Substitutions in a nanobody designed against small nuclear ribonucleoprotein G

The target is eukaryotic small nuclear ribonucleoprotein G.

Target sequence: MSKSGQPPDLKKYMDLKLMIKLNANRVVVGVLRGFDQFMNLVLDNTMEISGNERTEIGMVVIRGNSVAMIEALEPVAPRAQ

Starting nanobody, numbered sequentially along the chain: QVQLVESGGGLVQPGGSLRLSCAASGFTITDYILTWVRQAPGKGPEWIATILTEDSTVYADSTKGRFTISRDNAKNTLYLQMTSLKPEDTALYYCARYDGNQGVSKWDDYRGPGTQVTVSS

Computed backbone of the complex, before any changes:
Amino acid sequence: MSKSGQPPDLKKYMDLKLMIKLNANRVVVGVLRGFDQFMNLVLDNTMEISGNERTEIGMVVIRGNSVAMIEALEPVAPRAQ
Amino acid sequence: QVQLVESGGGLVQPGGSLRLSCAASGFTITDYILTWVRQAPGKGPEWIATILTEDSTVYADSTKGRFTISRDNAKNTLYLQMTSLKPEDTALYYCARYDGNQGVSKWDDYRGPGTQVTVSS
Repeated sequence: MSKSGQPPDLKKYMDLKLMIKLNANRVVVGVLRGFDQFMNLVLDNTMEISGNERTEIGMVVIRGNSVAMIEALEPVAPRAQ
Repeated sequence: QVQLVESGGGLVQPGGSLRLSCAASGFTITDYILTWVRQAPGKGPEWIATILTEDSTVYADSTKGRFTISRDNAKNTLYLQMTSLKPEDTALYYCARYDGNQGVSKWDDYRGPGTQVTVSS
């Protein structure tokens, strides 16, 4: 965070289904329930994806230093929710 | 040895209040992300609330506004304060610790045996 000084703002992704790429090419899909300034993520209804295999792992915490990429799998649209 | 022991469950009337305790040993609770999960008969585990290492808290929608997660660092104990209890809150309540060294840590890797909460008139 040398130039910006701030982690990404994940508030827009709260309660959305995300695909998260981790180190060592691990991939999980889950619903974002919380995060902190270190990008530690609380996910619910989480699946780990390995090739064609999908494993339900439930509720997990993902350490921020293991996160390589975060992608929303649902549209981030302004609406009254 | 890492150990979590829940207590404080019991039978309570609808609208009542209950505080669950989770005594931790073998680790310092301020160093870890901790969570409450419940499991009703015939259902899968349901996330309730999580407290992160800097004490920020997040809650499931089903219990938001009624339940409060907190901890007492001097007693090394996690709490769940429950109010406005409903029959659908009847479940076995677990506290759990996430592994600080794993990239993905599952709720049931380090958990207690649970304490039963029954909400019935």

Every structure and every change in binding described here comes from prediction rather than measurement.

The first trial makes two substitutions in the starting nanobody, T50L in CDR2 and V104L in CDR3, and computed binding stays about the same. Leu50 rests against the target's Val42, which threonine only grazed. Leu104 keeps valine's contacts with target Val60 and Ile62 and also reaches Leu22 and Ile57. The binder's Leu52, however, loses touch with target Asp36, which may offset the added hydrophobic contact. The starting design remains the running best.

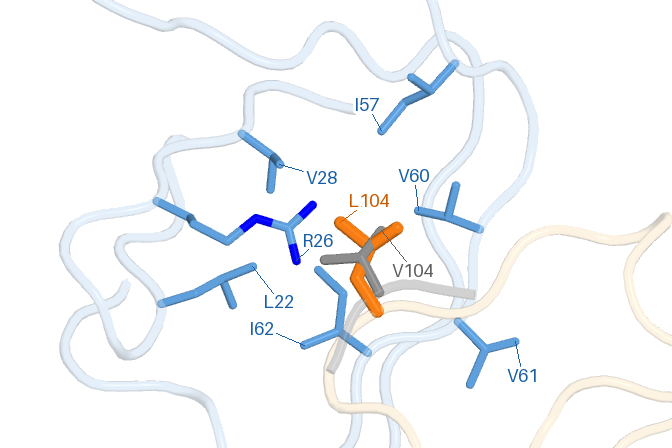
V104L near target Leu22, Ile57, Val60 and Ile62, with the old side chain gray, the new one orange and target residues blue. The close-ups each come from a single predicted structure, whose polar contacts are dashed; the description keeps to bonds found in a majority of the models.

The next trial pairs V104L with Q102E, also in CDR3. Again the prediction hardly moves. Leu104 spreads over the same hydrophobic patch of the target, now including Val28, while Glu102 gives up glutamine's faint contact with target Arg63. In neither pairing does covering more of this patch bring a net gain, and both substitutions are dropped.

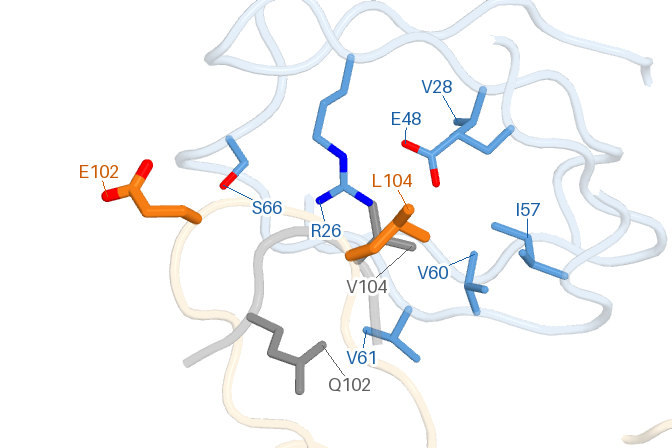
V104L and Q102E, with target residues including Val28, Ile57 and Val60.

With Y98H in CDR3, the nanobody is predicted to bind far better. Tyr98 lay against the target's Val60 and Val61. His98 lies against Met59 and Val61, and its backbone forms a hydrogen bond to target Arg63, replacing one from the binder's Gly100. The framework residue Trp47 also gains contact with target Val42. The smaller ring probably lets the loop and the neighboring framework settle more snugly on the target. This variant becomes the running best.

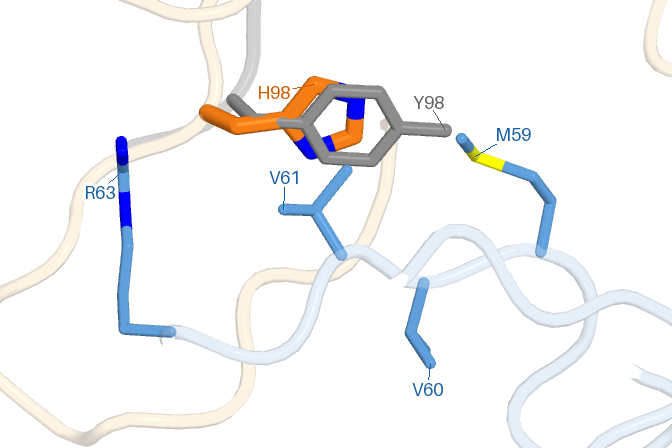
Y98H beside target Met59, Val60, Val61 and Arg63.

H98F and D99W are then tried together, and computed binding falls sharply. Phe98 touches target Met59, Val60 and Val61, but the backbone bond to Arg63 disappears, as does the contact between binder Trp47 and target Val42. Trp99 finds no stable partner, whereas aspartate brushed Arg63. Phenylalanine seems to recreate the arrangement seen with tyrosine, although the bulky tryptophan may share the blame. His98 and Asp99 stay.

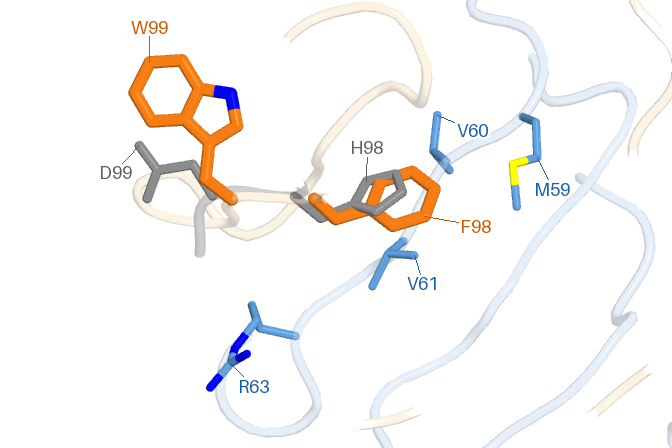
H98F and D99W with target Met59, Val60, Val61 and Arg63.

A variant carrying G103L and K106F, both in CDR3, is predicted to bind worse. Gly103 made a hydrogen bond between its own backbone and that of target Arg63. Leu103 exchanges this for side-chain contacts with target Leu22, Arg26, Val28, Val60 and Ile62, and Phe106 touches target Met59 where lysine touched Ile57. The binder's His98 also loses its bond to Arg63. The new contacts, even with a salt bridge from binder Asp61 to target Arg33, apparently cannot replace the backbone bonds. The pair is discarded.

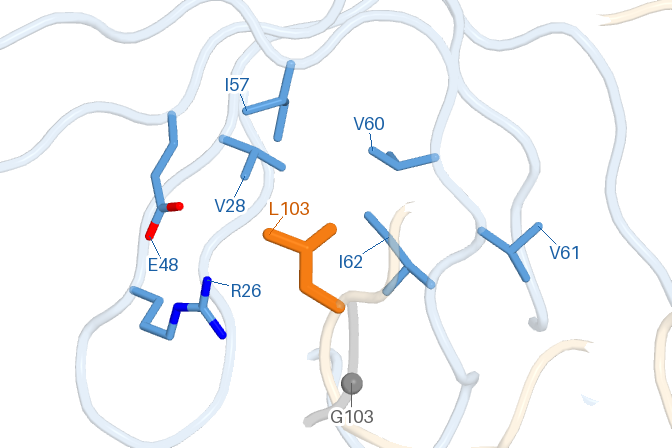
G103L among target residues including Arg26, Val28, Val60 and Ile62.

In CDR2, L52H sends computed binding far down. Leu52 sat against the target's Phe35 and Asp36, whereas histidine leaves Phe35 and lies by Asp36 and Asn40. Nearby, binder Thr50 loses target Val42 and binder Val58 loses target Arg33, while binder Asp61 comes close to the like charge of target Asp15. A flat, polar ring appears to unsettle a surface that leucine fits well, so Leu52 is kept.

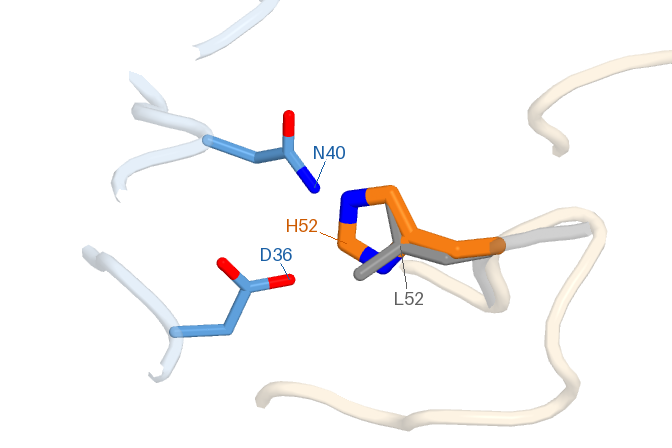
L52H near target Asp36 and Asn40, with the old binder laid onto the new pose.

At the adjacent position, T53S leaves predicted binding essentially unchanged. Threonine only skimmed target Asp36, Phe38 and Asn40. Serine forms a hydrogen bond to Asp36 and leans on Phe38, but the binder's Glu54 loses its own contact with that ring. The gain and loss may cancel, and the running best retains Thr53.

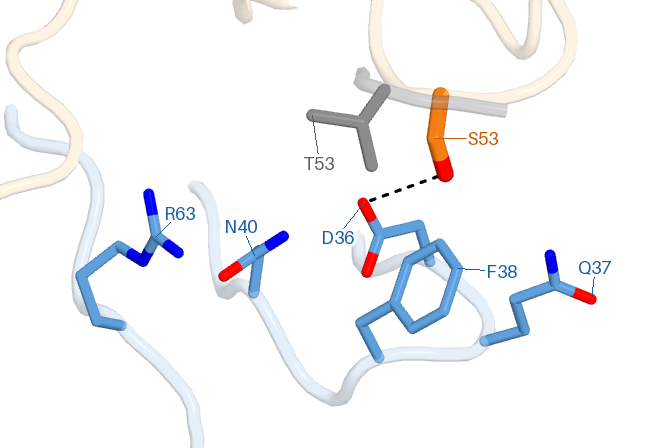
T53S with target Asp36, Gln37, Phe38, Asn40 and Arg63.

The following trial combines S56T in CDR2 with W107M in CDR3, and computed binding goes up. Thr56, like serine, makes only glancing contact with target Phe35 and Asp36. Trp107 shared a backbone hydrogen bond with target Met59, and Met107 nestles against that residue instead, while binder Thr35 loses contact with it. A flexible hydrophobic side chain may suit the target's methionine, but the trial does not separate the two substitutions. Both join His98 in the running best.

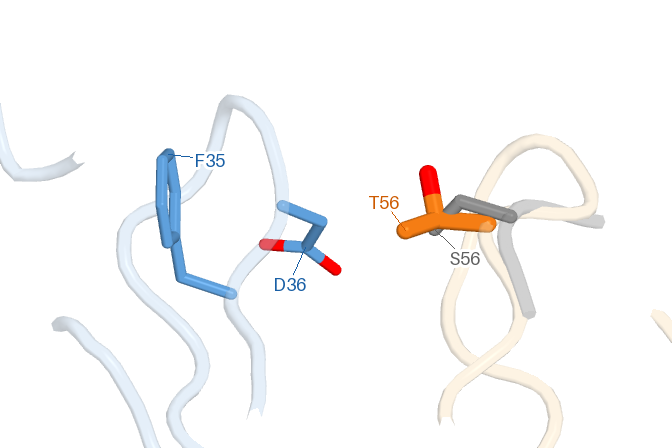
S56T beside target Phe35 and Asp36.

When L52Q and M107L are added, the design is predicted to bind much worse. Gln52 forms a hydrogen bond to target Arg63 but abandons leucine's seat on Phe35, Asp36 and Val42, and binder Thr50 again parts from Val42. Leu107 keeps the contact with target Met59 and restores the backbone bond to it. Given the result with histidine, the polar residue at position 52 is the likelier cause, though Leu107 may contribute. Neither is carried forward.

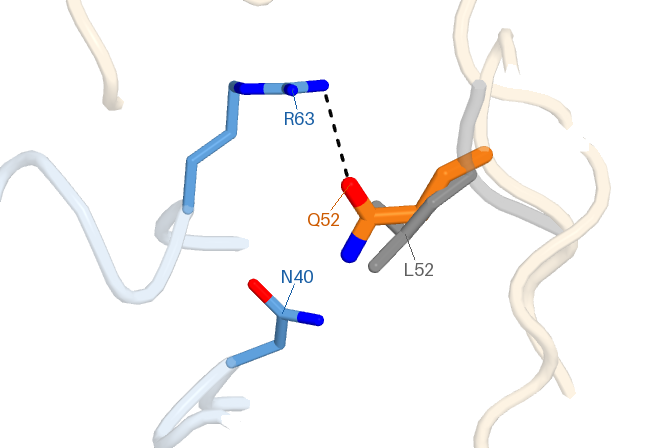
L52Q near target Asn40 and Arg63, with the old binder laid onto the new pose.

S105T together with M107I lowers computed binding. Thr105 preserves serine's backbone hydrogen bond with target Val61, and Ile107 still touches target Met59. The binder's Val104 merely trades target Arg26 for Ile62, so the contacts do not explain the decline. Both new side chains branch close to the backbone, which this part of CDR3 might accommodate poorly. The running best is unchanged.

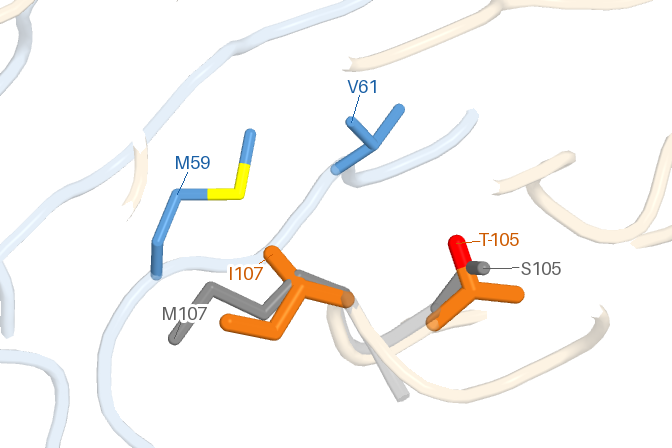
S105T and M107I with target Met59 and Val61.

Next comes G103P, which is predicted to bind worse. Proline touches target Ile57 and Val60, but glycine's backbone bond with Arg63 is gone and the nanobody shifts on the target. Binder Ser105 loses its backbone bond with target Val61, although binder Asn101 finds new hydrogen bonds to target Arg63 and Ser66. Proline has no amide hydrogen and restricts the backbone, and either property could disrupt the pairing of the two chains. Gly103 stays.

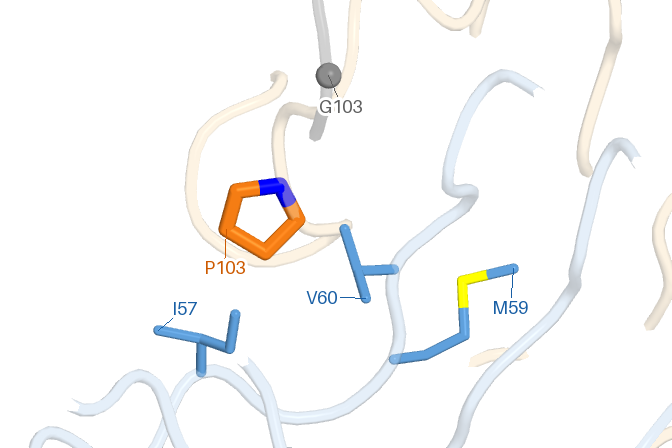
G103P near target Ile57, Met59 and Val60, with the old binder laid onto the new pose.

With Y32D in CDR1 and G100P in CDR3, computed binding rises. Tyr32 had no lasting contact with the target, and Asp32 just reaches its Arg63. Pro100 grazes that arginine much as glycine did. Such light contacts leave the gain unexplained. Aspartate may offer a favorable charge near the arginine, and proline may steady the loop, but neither is tested alone. Both enter the running best.

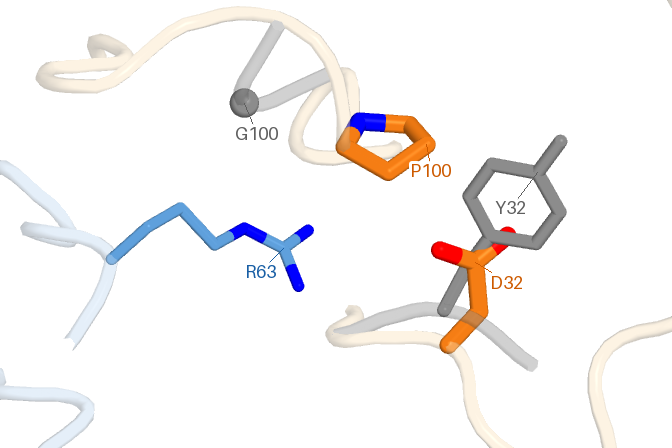
Y32D and G100P beside target Arg63.

The trial of G103S gives about the same predicted binding. Serine keeps the backbone bond with target Arg63 and adds a hydrogen bond to target Ser66, while binder Val104 slips off target Leu22. Comparison with leucine and proline suggests that position 103 tolerates a small residue that preserves the backbone bond. With no clear gain, glycine is retained.

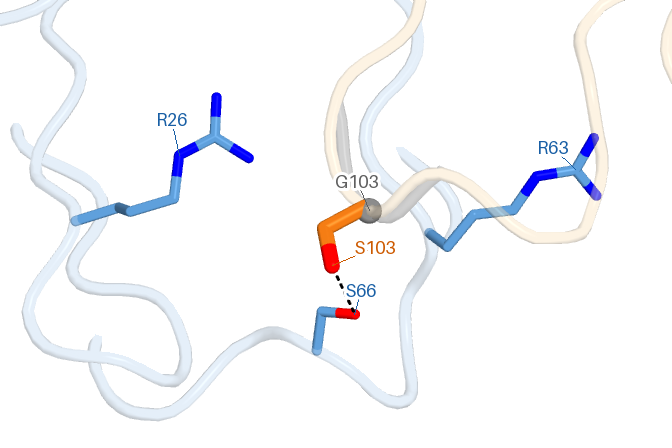
G103S with target Arg26, Arg63 and Ser66.

After S105H, computed binding goes down. His105 maintains the backbone bond with target Val61 and adds contact with Arg63, but the binder's His98 comes away from target Met59. The larger side chain may disturb the fit of the loop, a reading also consistent with the threonine variant. Ser105 remains.

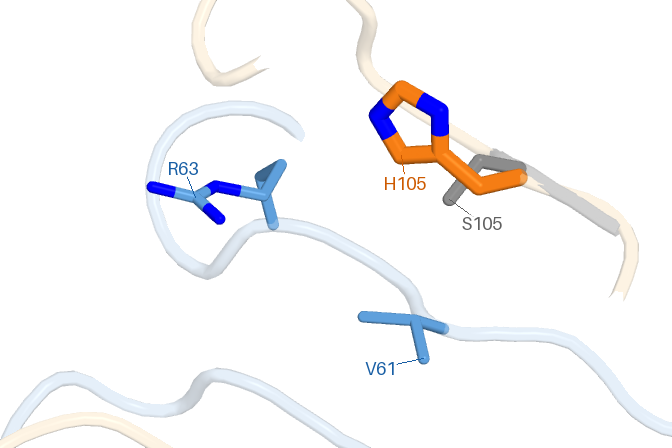
S105H beside target Val61 and Arg63.

The combination of L52K and H98V is predicted to bind far worse. Lys52 forms a salt bridge with target Asp36 but gives up Phe35 and Val42. Val98 holds on to target Val61 alone, without histidine's Met59 contact or backbone bond to Arg63. The nanobody changes position, and its Ile33 leaves target Asn40 and Val61. The salt bridge seems poor compensation for disturbing both sites, whose separate costs are unknown. Both substitutions are set aside.

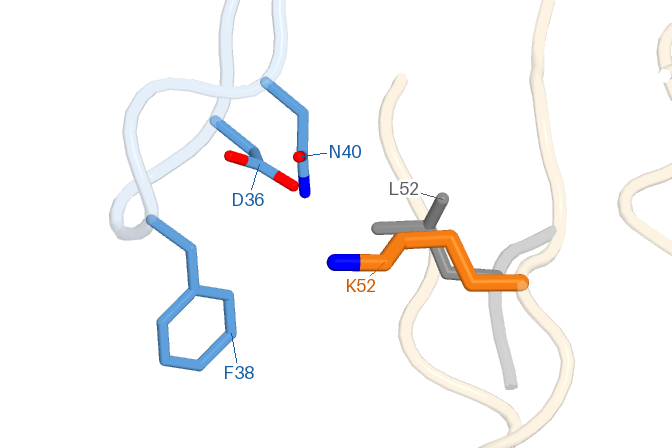
L52K near target Asp36, Phe38 and Asn40, with the old binder laid onto the new pose.

V58Q, in CDR2, reduces computed binding. Valine touched target Arg33, Gly34 and Val42, and glutamine keeps only Gly34. The binder's Leu52 also loses target Phe35 and picks up Asn40. A compact nonpolar side chain probably fills this spot better than a long polar one, and Val58 is kept.

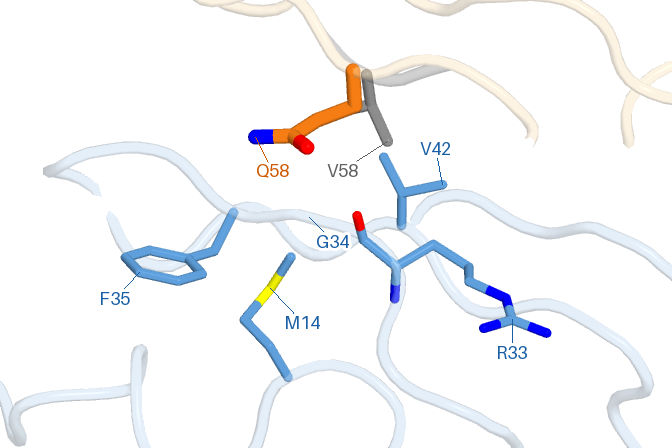
V58Q with target residues including Arg33, Gly34, Phe35 and Val42.

The best design overall carries Y32D, S56T, Y98H, G100P and W107M. It is predicted to bind far better than the start, and its interface is modelled with confidence.

Final sequence: QVQLVESGGGLVQPGGSLRLSCAASGFTITDDILTWVRQAPGKGPEWIATILTEDTTVYADSTKGRFTISRDNAKNTLYLQMTSLKPEDTALYYCARHDPNQGVSKMDDYRGPGTQVTVSS

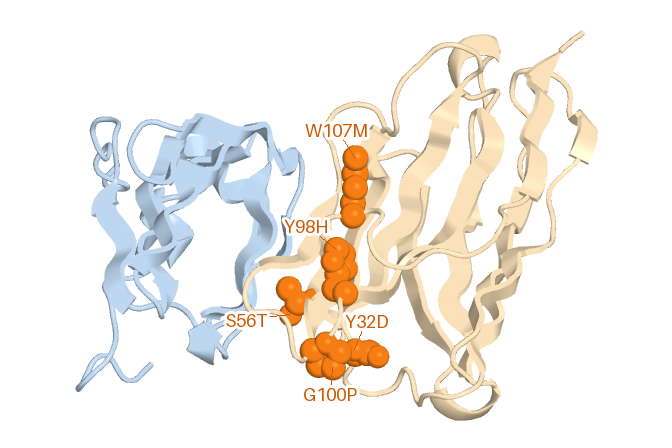
The final complex, with the target pale blue, the binder pale orange and the side chains that differ from the start as orange spheres.

Against this target, the predictions favor a CDR3 that lies closely along the target's Met59 to Arg63. Histidine is preferred at binder position 98, where it contacts Met59 and Val61 and its backbone bonds to Arg63. Glycine or serine at 103 and serine at 105 support backbone pairing with target Arg63 and Val61, and valine suffices at 104. The binder's Met107 with Thr56, and its Asp32 with Pro100, are favored as pairs.

On the target surface around Phe35 and Val42, the predictions favor aliphatic side chains, leucine at binder position 52 and valine at 58. The binder's Ile33, Trp47 and Thr50 add contact nearby, and its Thr53 and Glu54 form hydrogen bonds to target Asp36 and Gln37. The changes to avoid are polar or charged residues at 52, glutamine at 58, a six-membered aromatic ring at 98, proline and probably bulky residues at 103, and larger side chains at 105. Extra contacts tend not to improve predicted binding when they displace those already holding the interface together.